Student: The target is a peptidoglycan-binding domain-containing protein from Salegentibacter, perhaps just one domain of it. Its sequence is: MPTTKISFSKKILKRGDTGEDVVYLQDALKILDFDCGTSDGKFGPMTERALKEFQATNMDLAVTGIFDKDSRENMANVLNSD

Which site does the binder cover? We start from this antibody Fv: VH: EVQLVESGGGLIQPGGSLRLSCVVSGFTFKSLALSWIRQAPGKGLEWVSVITLDGDTKYADSVKGRFTISRDSSQNTLYLQMNSLRAEDTAVYYCARLRSDKNAWGQGTLVTVSS VL: DIQMTQSPSPLSASVGDRVTITCQASQDVEDLLNWYQQKPGKAPKLLIHDASKLKAGVPSRFSGSGSGTDFTFTISSLQPEDIATYYCQQFYSVSSTFGGGTKVEIK

Folding the sequences together gives this model.
Amino acid sequence: MPTTKISFSKKILKRGDTGEDVVYLQDALKILDFDCGTSDGKFGPMTERALKEFQATNMDLAVTGIFDKDSRENMANVLNSD
Amino acid sequence: EVQLVESGGGLIQPGGSLRLSCVVSGFTFKSLALSWIRQAPGKGLEWVSVITLDGDTKYADSVKGRFTISRDSSQNTLYLQMNSLRAEDTAVYYCARLRSDKNAWGQGTLVTVSS
Amino acid sequence: DIQMTQSPSPLSASVGDRVTITCQASQDVEDLLNWYQQKPGKAPKLLIHDASKLKAGVPSRFSGSGSGTDFTFTISSLQPEDIATYYCQQFYSVSSTFGGGTKVEIK
């Protein structure tokens, strides 16, 4: 079945950020089994930790807890792969 | 809860080949980074190989060029193809999910390389 | 790869003793470090994750501390059932390497 490719806003997201972009990141992390708690749109300690764990399981990502361009592209690629 | 079950171990002569399998259940395979870990008799745990979420692979220096990790998502199975086996490859081989609180291990499968 | 140096190995102690095991990483791994217990013939069992967080169901006599390169695992009062080999393991890198292990025995 064809599927819509998942993409993210080009915003860099980090601890302290809020908004719908953070909700989307939080939902994506949970799809990949990284626990960030409720998708509340608040980039808190749980979201930062979940993102660090995602980054640590990938060869090309720095473990920063910052949702930068490289992390965004890698996560989209993982979500869109078969 | 992810469950992992290894198979394919056995007795093989030096220079031989074996393929290990690890069947994954309890979660979708594409969402997992999985590793092979081995333990020689009476020795410690040694990381062998990983396949990442996006399908990249990495190997310990001791097995590079001889071992290949792969996965088949349609079968929920991780593989380790082991070629040019040596006596020092004798070990129990575990497949494992080496995450923080999402940690999981199989029970292991024994590979014995002996003439 | 990140080398994990674990000490002591082996370790003998009496029931009720405080047991301390250390693990040193060759580079900064933040707090992305696990501690395992392994008994003969069984797969390793996770006790402590993220350097200091006790896995649910693990007795409170087990604890961990540290970050960066220096980590400590403690059994506050050694019990007979704690005879096992203990390993640290970093997951900062995809090459998730282990310490050499510490075999704990009752003397």

Tutor: The site spans helices and loops, mixing charged residues such as Asp33, Arg49, Lys52 and Glu53 with nonpolar ones such as Phe34, Val63 and Val78. Binder residues carry HC or LC for heavy or light chain, numbered sequentially along each, and unmarked residues are the target's. All structures here are modeled, and every verdict on binding is computed rather than measured.

Student: HC Asp56, in CDR-H2, lies near the like-charged Asp60. What does HC Asp56Tyr do?

Tutor: Predicted affinity is lower than for the starting design, which remains the current lead. The tyrosine rests against Met59, and HC Leu53 gains contact with Asn58. Removing a repulsion and adding packing both look favorable, so the contacts leave the loss unexplained.

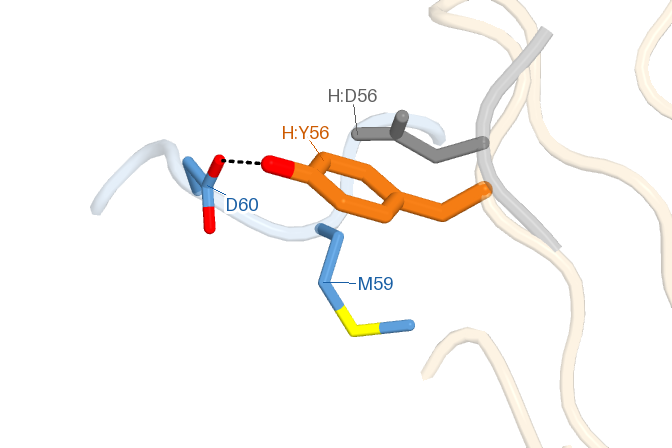
HC Asp56Tyr is shown near Met59 and Asp60, with the old side chain gray, the new one orange and target residues blue. These views use one predicted model apiece and draw its polar contacts as dashes; the text follows the consensus of the predictions, so the two can differ.

Student: HC Lys102, in CDR-H3, lies against Asp33 and forms a salt bridge with it. What about HC Lys102Gln?

Tutor: Computed binding goes down sharply, and the edit is dropped. This mutant's placement on the target is too uncertain to describe its contacts. Glutamine is neutral, so losing the charge pair is a plausible cause.

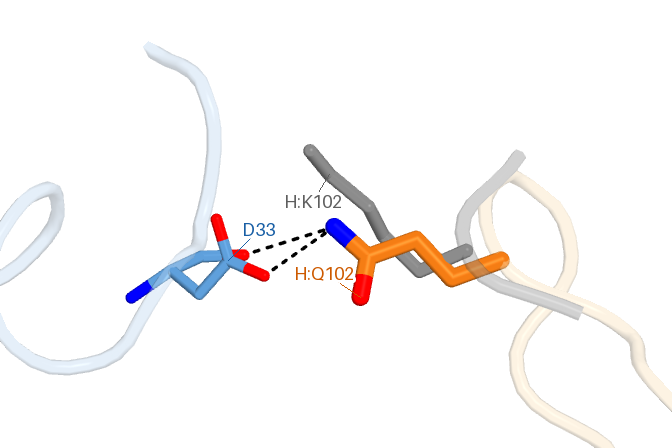
HC Lys102Gln is shown with Asp33.

Student: LC Tyr92, in CDR-L3, sits against Val63. How does LC Tyr92Glu fare?

Tutor: It is predicted to diminish binding, so tyrosine stays. The glutamate only grazes Ala56 and Val63, while HC Arg99 trades its Glu53 salt bridge for contact with Thr57. A charged group is probably a poor substitute for a ring on this nonpolar patch.

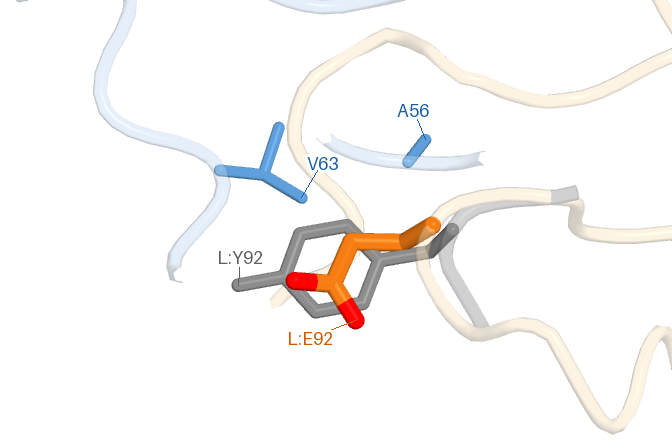
LC Tyr92Glu is shown with Ala56 and Val63.

Student: HC Arg97, in CDR-H3, also makes a salt bridge with Asp33. What happens with HC Arg97Lys?

Tutor: Predicted binding is much weaker, and we keep arginine. Lysine still pairs with Asp33, and HC Arg99 now does too, leaving Glu53 and touching Thr57. Arginine's broad, flat tip may organize this charged cluster better, but the contacts do not account for so large a drop.

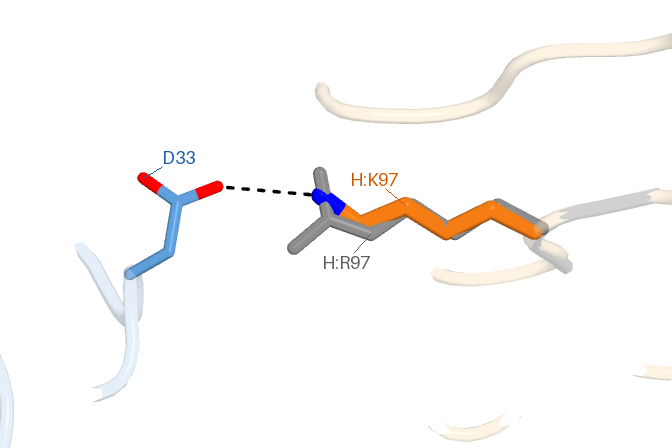
HC Arg97Lys appears beside Asp33.

Student: LC Glu30, in CDR-L1, forms a salt bridge with Lys52. And LC Glu30Asp?

Tutor: Computed binding goes up, making this mutant the current lead. Aspartate keeps the bridge, perhaps with less flexibility to give up on binding. HC Arg99 again swaps Glu53 for Thr57, so that shift alone does not tell gains from losses.

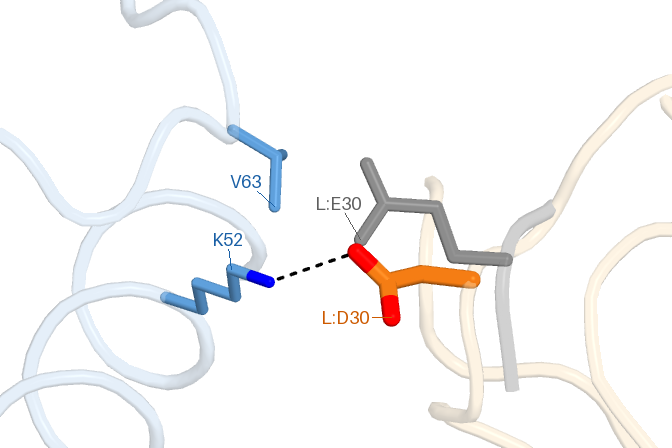
LC Glu30Asp is shown with Lys52 and Val63.

Student: In the current lead, nearby LC Leu32 just brushes Glu53, Ala56 and Val63. What does LC Leu32Phe do?

Tutor: Predicted affinity is higher, and the edit joins LC Glu30Asp in the current lead. The ring settles against Arg49, Lys52, Glu53, Ala56 and Val63, although HC Ser100 loses its hydrogen bond to Glu53. Long charged side chains have nonpolar stems, and phenylalanine likely covers these and the neighboring patch more fully than leucine.

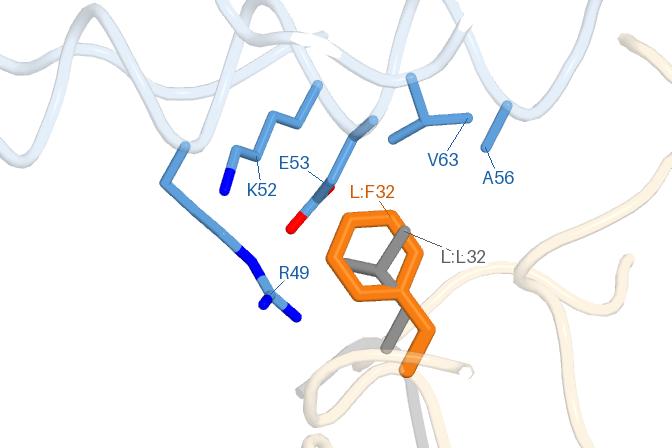
LC Leu32Phe is shown among Arg49, Lys52, Glu53, Ala56 and Val63.

Student: HC Lys102 still leans on Asp33 and pairs with its charge. What about HC Lys102Ser?

Tutor: The edit is predicted to be harmful and is not kept. Serine makes only faint contact with Asp33. Like glutamine, it is uncharged, which suggests that this position needs a positive group.

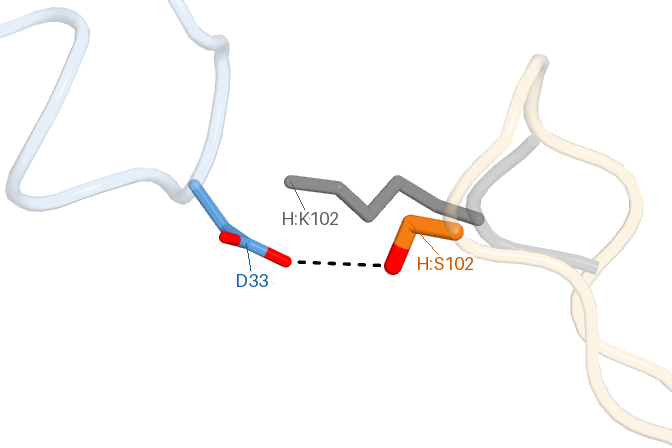
HC Lys102Ser is drawn next to Asp33.

Student: HC Ser31, in CDR-H1, rests against Leu32. How does HC Ser31Phe turn out?

Tutor: It is predicted to boost binding, so the current lead takes it on as well. Phenylalanine nestles against Ile31, Leu32, Val78 and Leu79, while HC Lys30 gains packing with Ser81 and HC Asp54 with Asn74. The likely benefit is burial of a hydrophobic surface that serine is too small to cover.

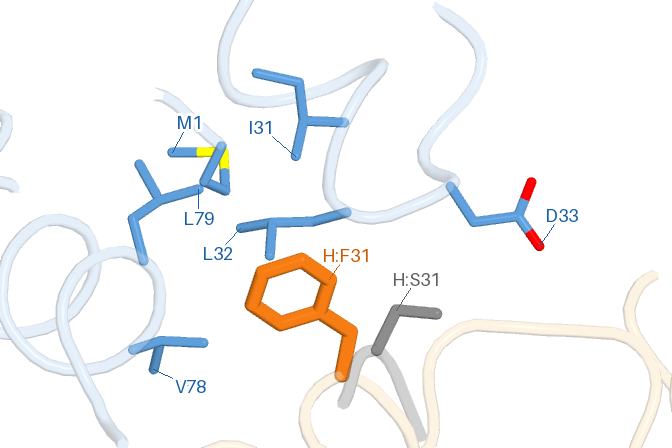
HC Ser31Phe is shown with Ile31, Leu32, Val78 and Leu79.

Student: HC Asp54, in CDR-H2, touches and hydrogen bonds to Asn74, and has a backbone hydrogen bond with Asn58. What does HC Asp54Gly do?

Tutor: Predicted affinity is about the same, so the current lead stands. Glycine merely skims Asn58 and Val78. The lost hydrogen bonds may be worth little because water can satisfy the same groups.

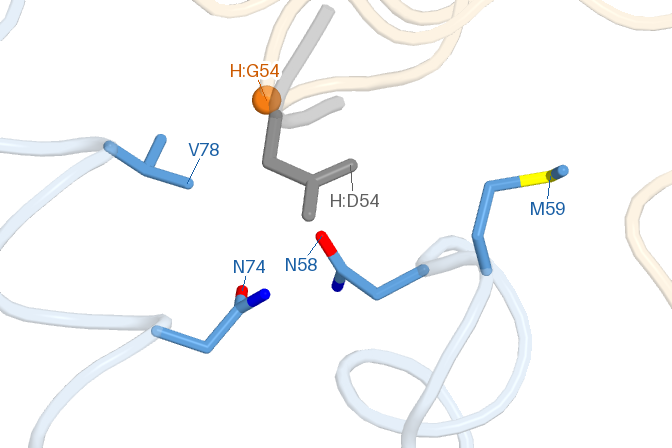
HC Asp54Gly is shown near Asn58, Met59, Asn74 and Val78.

Student: HC Ser100, in CDR-H3, now hardly reaches Glu53. And HC Ser100Leu?

Tutor: Computed binding holds roughly level, and serine stays. Leucine lies against Glu53 and adds a backbone hydrogen bond to it. HC Arg99 also packs against Glu53, and LC Asp50 is no longer close to that like charge. The cost of shielding a charged group from water may offset these gains.

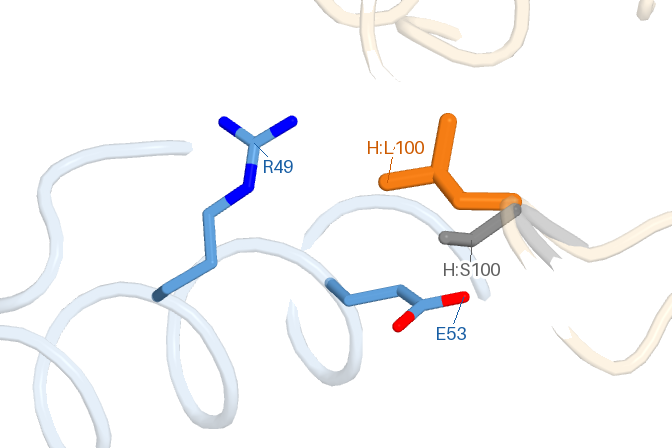
HC Ser100Leu appears with Arg49 and Glu53.

Student: In the current lead, HC Arg99 has its Glu53 salt bridge back, hydrogen bonds to the Asp33 backbone and touches Phe34 and Thr57. What about HC Arg99Trp?

Tutor: It is predicted to be harmless but no improvement, so arginine remains. Tryptophan gives up the polar links and lies against Phe34, Glu53 and Thr57, while HC Asp54 gains packing with Asn58. Its broad ring plausibly makes up for what is lost.

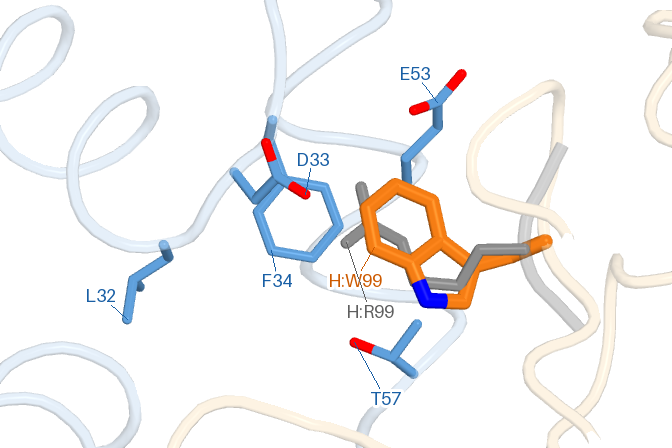
HC Arg99Trp is shown with Asp33, Phe34, Glu53 and Thr57.

Student: HC Lys30, in CDR-H1, rests on Ser81 and hydrogen bonds to its backbone. How does HC Lys30Ser fare?

Tutor: Predicted binding is essentially unchanged, and the edit is left out. Serine has only glancing contact with Ser81 and Asp82. These form the end of the target chain, which may be too mobile to offer a valuable hold.

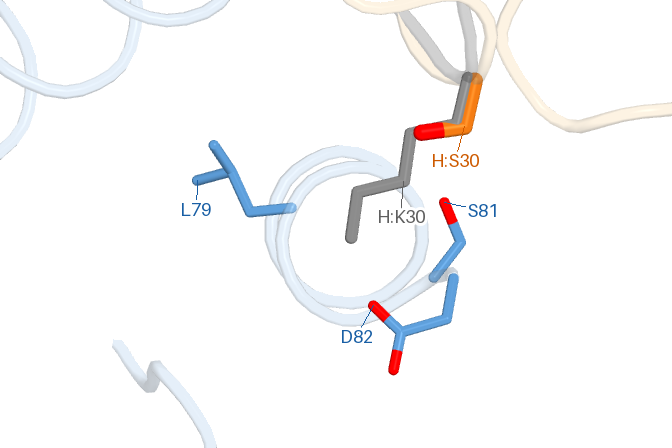
HC Lys30Ser is shown near Leu79, Ser81 and Asp82.

Student: And HC Lys30Arg, replacing that same lysine on Ser81?

Tutor: Predicted affinity stays about level, so we keep lysine. Arginine hydrogen bonds to the backbones of Val78, Leu79 and Ser81, and also packs against Ser81 and bonds to its side chain. Since neither fewer nor more bonds shift the prediction, this position probably contributes little.

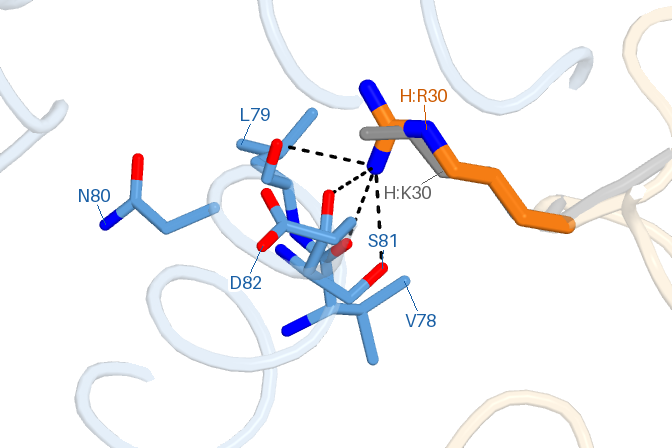
HC Lys30Arg is shown with Val78, Leu79, Asn80, Ser81 and Asp82.

Student: LC Asp31, in CDR-L1, forms a salt bridge with Arg49. What does LC Asp31Asn do?

Tutor: Computed binding scarcely moves, and the current lead stands. Asparagine hydrogen bonds to Arg49 instead. A neutral partner may suffice because LC Asp50 still supplies a salt bridge to that arginine.

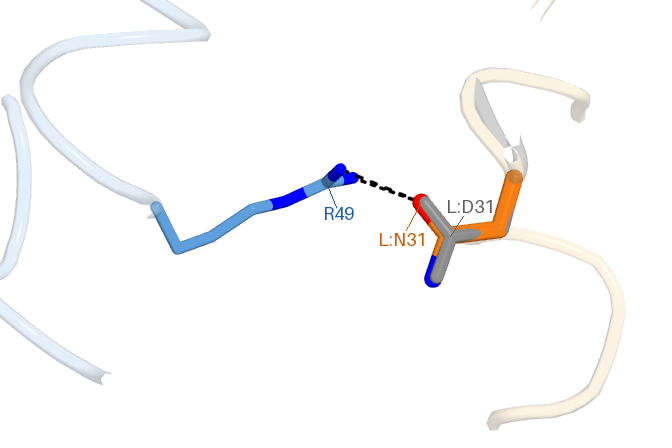
LC Asp31Asn appears beside Arg49.

Student: HC Thr52, in CDR-H2, lightly touches Thr57, Asn58 and Met59. What about HC Thr52Ala?

Tutor: The edit is predicted to be neutral and is not carried forward. Alanine keeps the same light contacts. HC Asp54 shifts its packing from Asn74 to Asn58, and LC Val94 loses contact with Asn58 but gains a main-chain hydrogen bond with Ala56. These small exchanges seem to cancel.

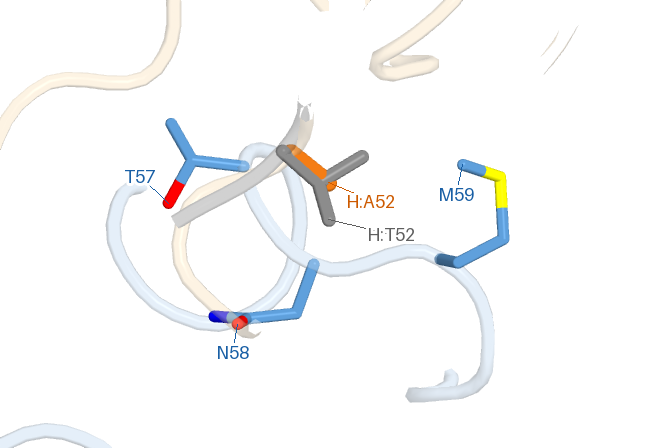
HC Thr52Ala is shown with Thr57, Asn58 and Met59.

Student: Back at HC Lys102, with its packing and salt bridge to Asp33, what does HC Lys102Arg do?

Tutor: Predicted binding is about as strong as before, so lysine stays. Arginine preserves both interactions and adds a hydrogen bond to the Asp33 backbone, while HC Lys30 loses packing with Ser81. Taken with glutamine and serine, this suggests that a long, positive side chain is what counts.

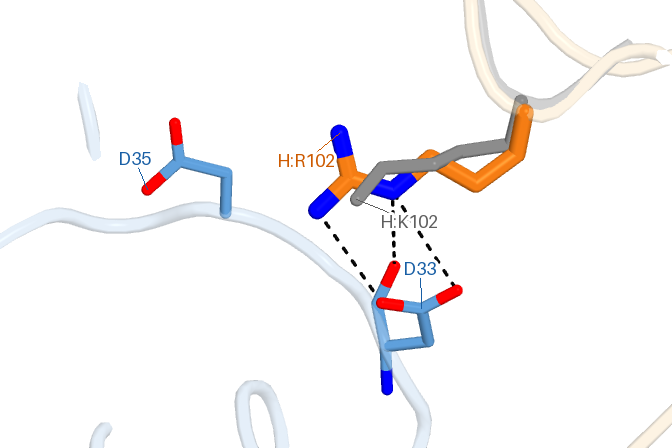
HC Lys102Arg is shown with Asp33 and Asp35.

Student: Which design comes out best overall?

Tutor: The one with LC Glu30Asp + LC Leu32Phe + HC Ser31Phe. Its predicted binding is far stronger than the starting design's, and its interface is modeled with confidence. Its sequence is: VH: EVQLVESGGGLIQPGGSLRLSCVVSGFTFKFLALSWIRQAPGKGLEWVSVITLDGDTKYADSVKGRFTISRDSSQNTLYLQMNSLRAEDTAVYYCARLRSDKNAWGQGTLVTVSS VL: DIQMTQSPSPLSASVGDRVTITCQASQDVDDFLNWYQQKPGKAPKLLIHDASKLKAGVPSRFSGSGSGTDFTFTISSLQPEDIATYYCQQFYSVSSTFGGGTKVEIK

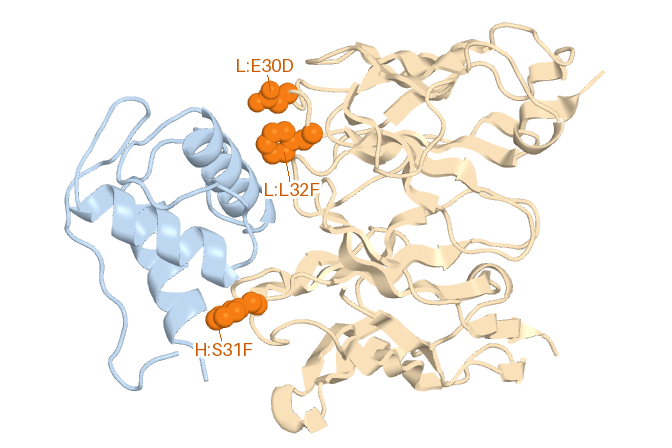
The whole final complex is shown with the target pale blue, the binder pale orange and the side chains that differ from the start as orange spheres.

Student: So what does this target want from a binder?

Tutor: The predictions favor positive charge at Asp33, with arginine at HC 97 and lysine or arginine at HC 102. They also favor aromatic rings on nonpolar surfaces: phenylalanine at HC 31 against Ile31, Leu32, Val78 and Leu79, phenylalanine at LC 32 across Arg49, Lys52, Glu53, Ala56 and Val63, and tyrosine at LC 92 on Val63. Facing Lys52, they prefer aspartate to glutamate at LC 30.

HC 30, 52, 54, 99 and 100 and LC 31 tolerate the replacements tried, and extra hydrogen bonds there bring no predicted gain. The predictions argue against a neutral residue at HC 102, lysine at HC 97, glutamate at LC 92 and tyrosine at HC 56, so neither preserving a charge nor adding a ring is enough by itself.